# Fitting a minibinder to a DUF4174 domain

How do you cover greasy side chains when charged ones lie all around them? That is the problem at this site on a DUF4174 domain-containing protein from Cytophagales, where tryptophan, proline and methionine sit among lysines and aspartates.

The target's sequence: MEIPAPPLLDQYQWKNRLLLLYAPDEEDESYRNQSRELQKQERGLQQRDLLTFHIFGDKIVLPDGKILGQTDARDLRQHYVIPPKETAILLIGKDGGEKLRSRDLLTTERLFQTIDAMPMRRQEMREQE

The starting binder, 63 residues with three helices: MLTPRERKRLIMLGWRILRILKKLEERARRTGINAERVLRFVQREREALKRIARKYGITHMFS

The predicted pose of the binder on its target:
């Protein structure tokens, strides 16, 4: 069963995989640890067409650095059923489907293993050889 | 309803089409040449693929 993408994310469907980082604010310790982990593997994220969104209680920071306000943050949180004070990370496939959800630190190793097992990703890797 | 062979062929075709659309989009954004028309075409083709994938229950193969 396919769940429609929220309007904000529709433009990325079938182009990018999305990583949604939820946190109450930028100072949250779990969020900072997760963000730091991802920064170490920027090339690996790029190779998998993975874009990162930072969703806080009062704003969203888009992959290009633009900032959206409280209404957009609330709508996106409600769509994926994330409480406003919860830190979480969600992986959305190119098909718009939720593939992985974690409230604990998601290592880039596990993230990449999950993506690399996807049928279209396996085909992409074969074509890069 | 598709046979297993037809399903596999449709999936492989969809993957190839998406790769072509990605390259076309990247070129249009980089060069700016006919960019509005090309981006609109790419968007329409992706929407058509979404509908086909949904009809045959293969959306998850495009994750």
């Amino acid at each position: 069963m396919e769940i429609p993408a929220p309007p904000l994310l529709d433009q990325y469907q079938w182009k990018n995989r999305l990583l949604l980082l939820y946190a109450p604010d930028e100072e949250d310790e779990s969020y900072r640890n997760q963000s730091r982990e991802l920064q170490k593997q920027e090339r690996g994220l790029q190779q998998r067409d993975l874009l990162t969104f930072h969703i806080f209680g009062d704003k969203i920071v888009l992959p290009d650095g633009k900032i959206l306000g409280q209404t957009d943050a609330r709508d996106l949180r409600q769509h994926y059923v994330i409480p406003p004070k919860e830190t979480a990370i969600l992986l959305i496939g190119k098909d718009g489907g939720e593939k992985l959800r974690s409230r604990d630190l998601l290592t880039t190793e596990r993230l990449f293993q999950t993506i690399d097992a996807m049928p279209m990703r396996r085909q992409e890797m074969r074509e890069q050889e | 309803m598709l046979t297993p062979r037809e399903r596999k062929r449709l999936i492989m075709l969809g993957w190839r089409i998406l790769r072509i659309l990605k390259k076309l989009e990247e070129r249009a954004r980089r060069t700016g040449i006919n960019a509005e028309r090309v981006l609109r075409f790419v968007q329409r083709e992706r929407e058509a693929l979404k509908r086909i994938a949904r009809k045959y229950g293969i959306t998850h193969m495009f994750s």

All structures and binding effects here are computed, not measured. Each step alters the best design so far, and its changes stay only if the prediction improves. Changed residues always belong to the binder.

## 1. Positions 50 and 53

Lys50 forms a salt bridge with target Asp10 and touches Gln13 and Trp14, while Ala53 rests on that tryptophan. Does binding get better or worse with lysine 50 to tyrosine and alanine 53 to tryptophan?

Far worse, the prediction says. No reliable complex emerges, perhaps because two large rings crowd target Trp14.

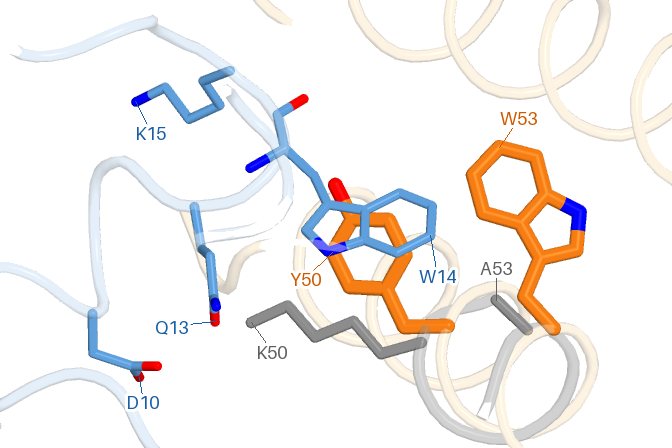
Tyr50 and Trp53 overlaid on the earlier pose, with old side chains gray, new ones orange, and target Asp10, Gln13 and Trp14 blue. These views use one predicted model apiece and draw its polar contacts as dashes; only those that persist from model to model count as bonds in the text.

## 2. Positions 15 and 61

Trp15 covers target Pro119, Met120 and Gln123, and Met61 also meets Pro119. Do tryptophan 15 to aspartate and methionine 61 to isoleucine undermine that fit?

Yes, predicted binding suffers badly, with no convincing placement for the binder. A small acid is probably a poor cover for this largely nonpolar patch, though isoleucine may contribute.

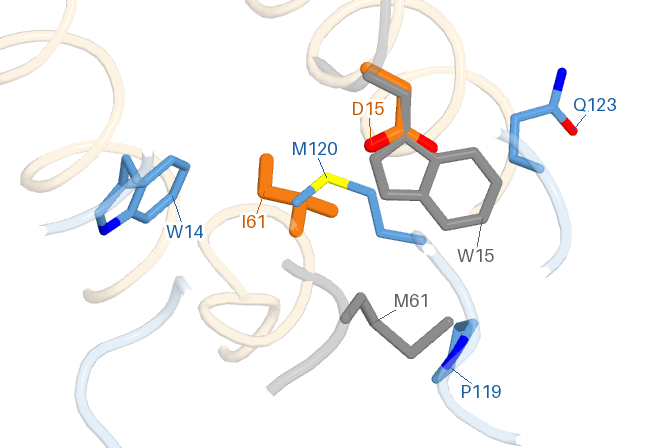
Asp15 and Ile61 overlaid on the earlier pose near target Pro119, Met120 and Gln123.

## 3. Positions 18 and 63

Leu18 touches target Trp14 and Met120. Ser63 lies against target Met118, its backbone hydrogen-bonded to Arg17 and Lys94. What happens with leucine 18 to phenylalanine and serine 63 to glutamate?

Modelled binding deteriorates sharply, leaving no dependable pose. Either larger side chain may lack room.

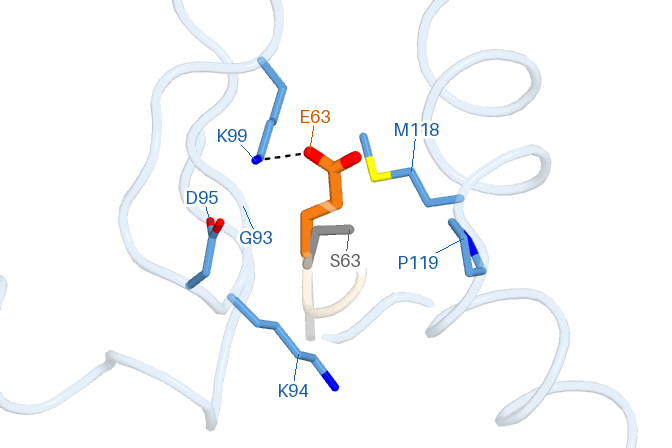
Serine 63 to glutamate, beside target Lys94, Asp95 and Met118.

## 4. Positions 18, 46 and 61

Leu18 spans target Trp14 and Met120, Arg46 presses against the target's similarly charged Lys15, and Met61 meets its Pro119. Do leucine 18 to asparagine, arginine 46 to histidine and methionine 61 to glutamate help or hurt?

They are predicted to help, and all three stay. Asn18 hydrogen-bonds to the backbone of target Trp14, His46 contacts Trp14 and Lys15, and Glu61 only grazes Pro119 and Met120. The added bond and reduced repulsion are plausible causes, though neither is isolated.

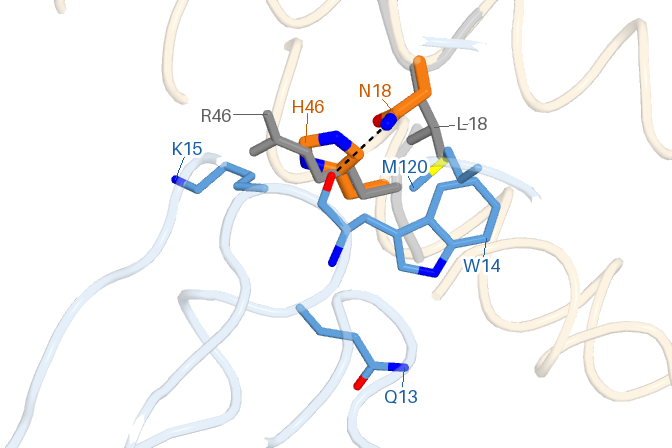
The new His46 and Asn18 around target Trp14 and Lys15.

## 5. Positions 25, 46 and 54

Glu25 and Arg54 form salt bridges with target Lys15 and Glu2, respectively, while His46 touches its Trp14 and Lys15. Do glutamate 25 to leucine, histidine 46 to tyrosine and arginine 54 to lysine set the design back?

Yes, computed binding weakens. Leu25 touches target Lys15 and Tyr46 keeps histidine's partners, but both salt bridges vanish, which may explain the loss.

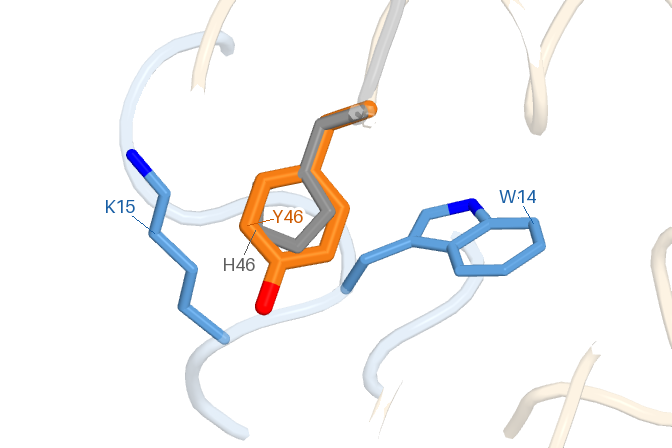
Histidine 46 to tyrosine, beside target Trp14 and Lys15.

## 6. Positions 15 and 50

Trp15 covers the patch around target Met120, and Lys50 pairs with target Asp10. What follows from tryptophan 15 to tyrosine and lysine 50 to glutamine?

Predicted binding falls steeply. Tyr15 keeps target Met120 and Gln123 but loses Pro119, while Gln50 trades the salt bridge for a hydrogen bond to target Gln13. Those losses may be costly in this particular background.

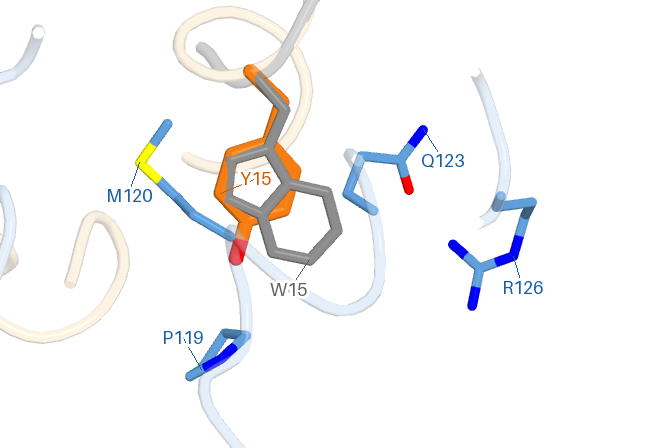
Tryptophan 15 to tyrosine, near target Pro119, Met120 and Gln123.

## 7. Positions 50 and 60

Lys50 bridges to target Asp10, while His60 only skims target Asp95 and Pro119. Is binding better or worse with lysine 50 to glutamine and histidine 60 to glutamate?

Much worse, by prediction. Gln50 bonds to the backbone of target Gln13, and Glu60 pairs with target Lys99. However, the Asp10 bridge goes, Trp15 slips off target Met120, and Asn18 stops packing against target Trp14, suggesting a wider disturbance.

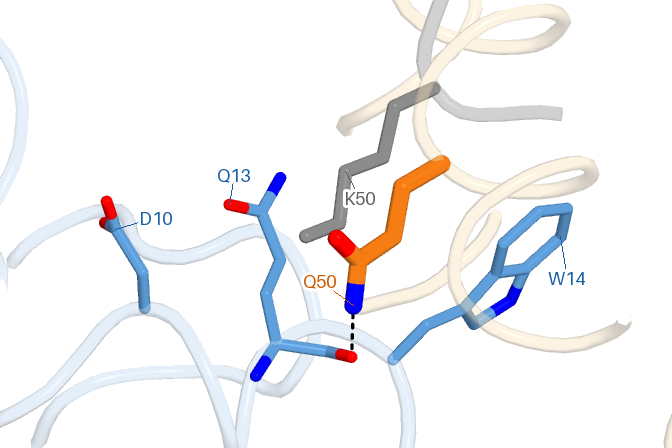
Lysine 50 to glutamine, near target Asp10, Gln13 and Trp14.

## 8. Positions 49, 50 and 61

Leu49 leans on target Trp14, Lys50 pairs with its Asp10, and Glu61 brushes its Pro119 and Met120. Do leucine 49 to tryptophan, lysine 50 to glutamate and glutamate 61 to tyrosine undermine the interface?

Yes, severely: the prediction finds no trustworthy pose. An acid facing Asp10 and extra bulk beside Trp14 are both suspects.

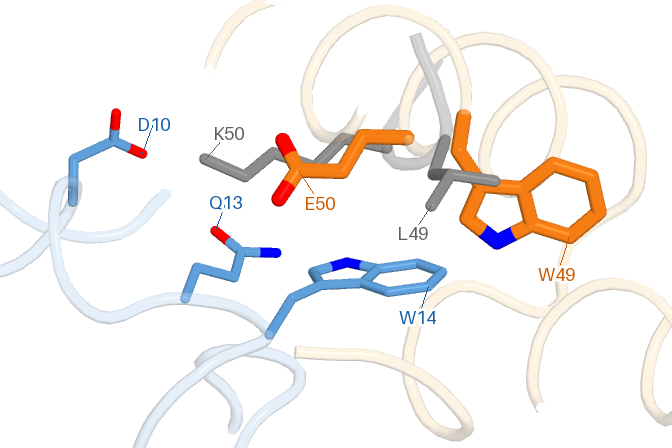
Glu50 and Trp49 overlaid on the earlier pose near target Asp10, Gln13 and Trp14.

## 9. Positions 12 and 15

In the first helix, Met12 has no lasting target contact, while Trp15 covers target Pro119, Met120 and Gln123. What happens with methionine 12 to glutamine and tryptophan 15 to tyrosine?

Binding is expected to improve, so both carry forward. Gln12 just reaches target Gln123, and Tyr15 again holds Met120 and Gln123. These contacts don't explain the gain, but tyrosine evidently can work here.

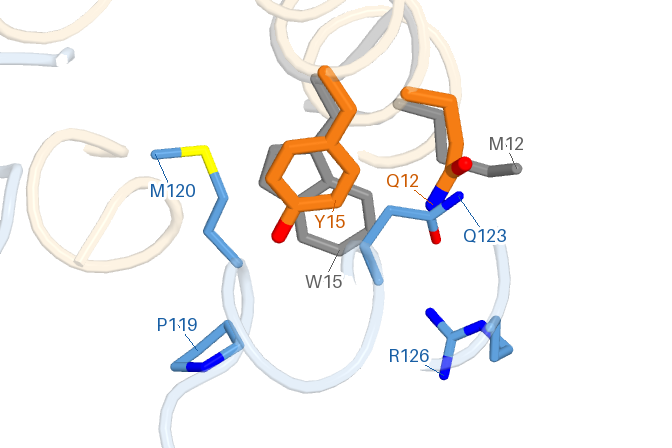
The new Tyr15 and Gln12 near target Met120 and Gln123.

## 10. Positions 19 and 63

Arg19 forms a salt bridge with target Glu127, and Ser63 ties the binder's end to target Arg17, Lys94 and Met118. Does the binder's hold tighten or loosen with arginine 19 to asparagine and serine 63 to lysine?

As modelled, it loosens greatly, leaving no credible complex. Asparagine cannot replace the charge pair, and lysine may fit poorly among the target's positive residues.

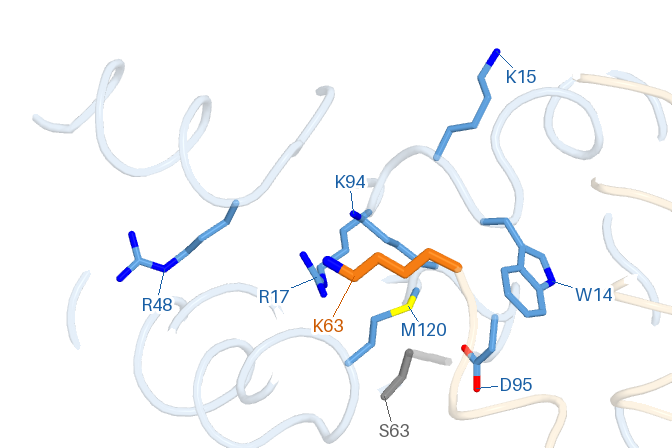
Lys63 overlaid on the earlier pose near target Arg17, Lys94 and Asp95.

## 11. Positions 50 and 54

Lys50 pairs with target Asp10 and touches Gln13, while Arg54 now has no steady partner. Do lysine 50 to glutamine and arginine 54 to glutamate undercut the best design so far?

No, they improve its predicted binding, and both stay. Gln50 touches target Gln13 and hydrogen-bonds to Trp14 and the backbone of Asp95. Glu54 makes no stable contact, and binder Glu47 no longer sits near the negative Asp10. Since glutamine also appears in steps 6 and 7, its value seems to depend on the surrounding sequence.

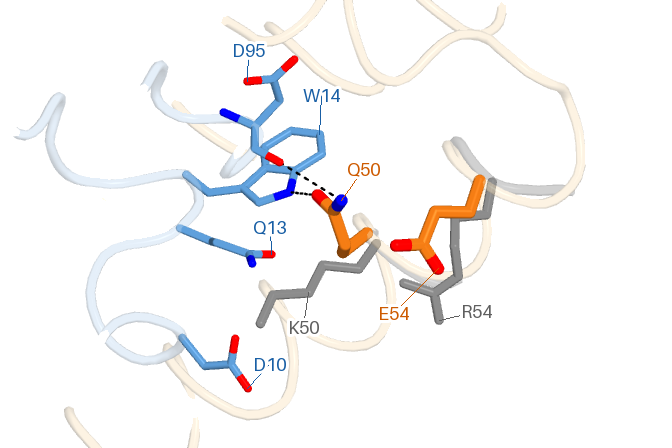
The new Gln50 and Glu54, with target Asp10, Gln13, Trp14 and Asp95.

## 12. Positions 43 and 49

Gln43 grazes target Asp10 and Gln11, and Leu49 rests on target Trp14. How does binding respond to glutamine 43 to asparagine and leucine 49 to alanine?

It is predicted to decline. Asn43 gains a hydrogen bond to target Lys15, but Gln50 loses its bond to target Asp95. Ala49 still touches Trp14, though probably covering less of it.

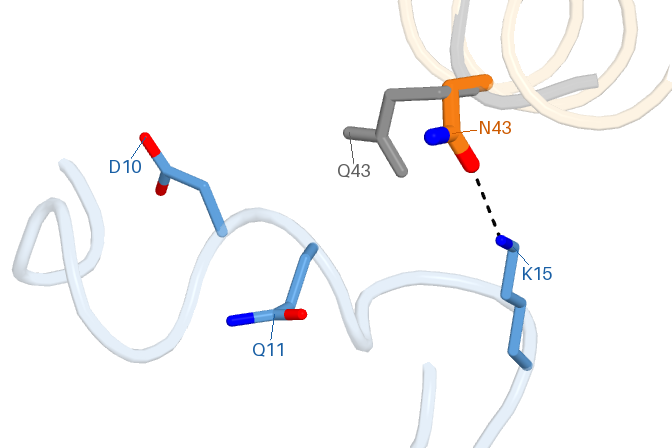
Glutamine 43 to asparagine, near target Asp10, Gln11 and Lys15.

## 13. Positions 49, 61 and 62

Leu49 touches target Trp14, and Phe62 spans its Trp14 and Met120. Glu61 and Phe62 also bond, backbone to backbone, with target Met120 and Asp95, respectively. Do leucine 49 to valine, glutamate 61 to asparagine and phenylalanine 62 to methionine help or hurt?

They hurt greatly in the prediction, which settles on no clear pose. Thinner packing around Trp14 is a plausible cause.

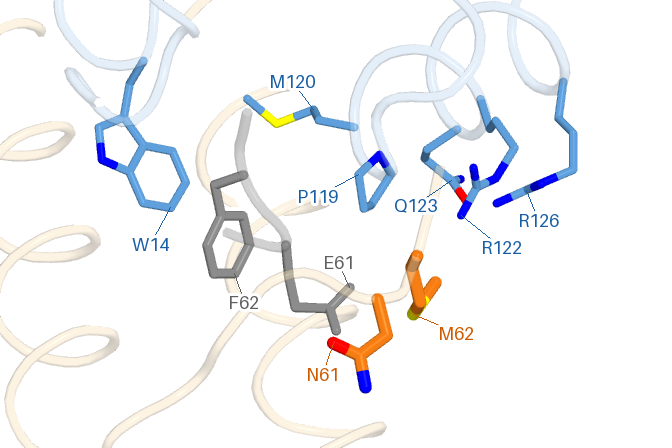
Met62 and Asn61 overlaid on the earlier pose near target Trp14, Pro119 and Met120.

## 14. Positions 50 and 59

Gln50 hydrogen-bonds to target Trp14 and Asp95, and Thr59 scarcely reaches the latter. Do glutamine 50 to alanine and threonine 59 to isoleucine weaken the design?

Yes, expected binding drops. Ala50 touches Trp14, the backbone of binder His46 bonds to it, and Ile59 meets Asp95, but these apparently cannot replace glutamine's bonds.

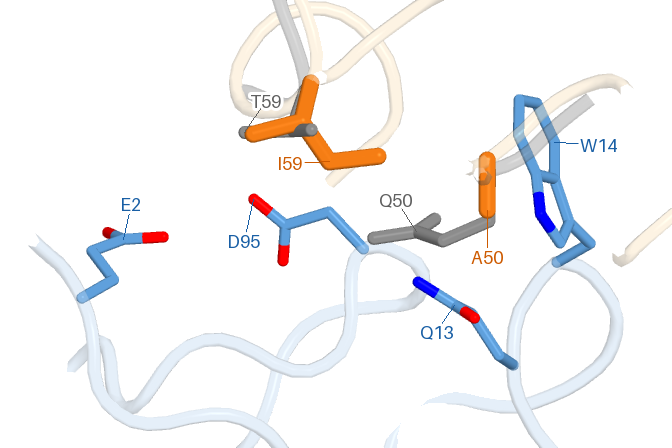
The new Ala50 and Ile59 near target Gln13, Trp14 and Asp95.

## 15. Positions 18, 43 and 63

Asn18 bonds to target Trp14, Gln43 skims its Asp10 and Gln11, and Ser63 meets its Arg17, Lys94 and Met118. What happens with asparagine 18 to leucine, glutamine 43 to asparagine and serine 63 to histidine?

Computed binding deteriorates greatly. Leu18 touches target Trp14 and Met120, Asn43 finds no steady partner, and His63 keeps serine's contacts while adding Pro119. The hydrogen bonds from Asn18 to target Trp14 and from Gln50 to target Asp95 disappear, possibly outweighing the extra packing.

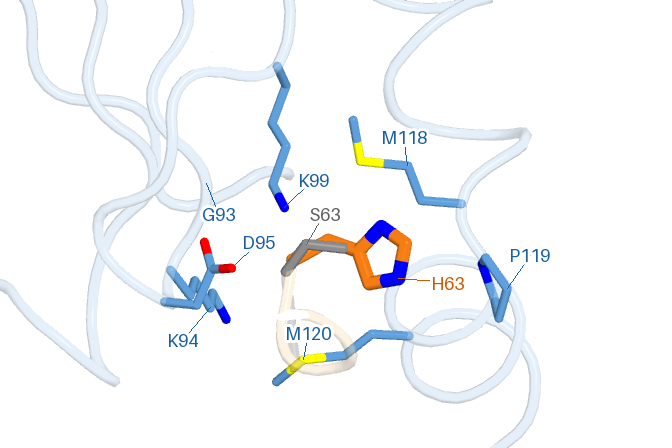
Serine 63 to histidine, near target Lys94, Met118 and Pro119.

## 16. Positions 18 and 61

Asn18 bonds to the target backbone at Trp14, as the backbone of Glu61 does at Met120. Is binding better or worse with asparagine 18 to aspartate and glutamate 61 to aspartate?

Far worse, the model suggests, with no reliable pose. Aspartate resembles asparagine in shape but adds charge and loses a hydrogen-bond donor, which may matter beside Trp14. The shorter acid at position 61 could also contribute.

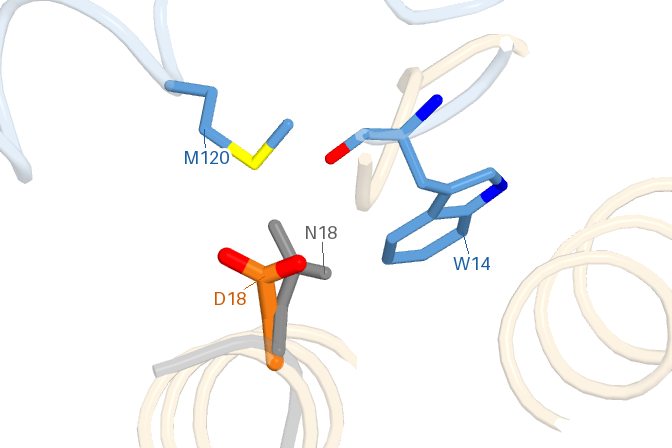
Asp18 overlaid on the earlier pose near target Trp14 and Met120.

## What this target wants

The best design comes from step 11 and is predicted to bind far better than the start: MLTPRERKRLIQLGYRINRILKKLEERARRTGINAERVLRFVQREHEALQRIAEKYGITHEFS

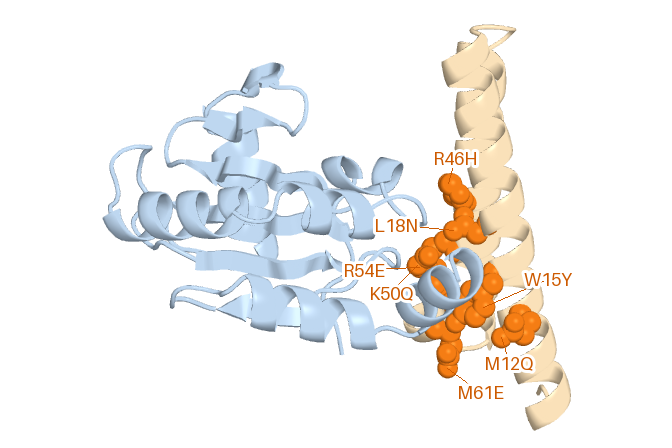
The final complex, with the target pale blue, the binder pale orange and side chains that differ from the start as orange spheres.

This binder carries seven changes: Gln12, Tyr15, Asn18, His46, Gln50, Glu54 and Glu61. All arrive in groups, so individual roles remain inferences.

The predictions favor surrounding target Trp14 with both packing and hydrogen bonds: hydrophobic Leu49 and Phe62, histidine at 46, and neutral amides at 18 and, in the right background, 50. They also favor an aromatic ring at 15 over target Met120 and Gln123.

Around that center, binder Arg19, Lys22 and Glu25 pair with target Glu127, Asp49 and Lys15, respectively. The binder's last three residues attach through backbone hydrogen bonds, ending in a small serine.

The predictions disfavor combinations that put acids at 15, 18 or 50, large rings at 49, 50 or 53, smaller side chains at 49 or 62, or larger ones at 63.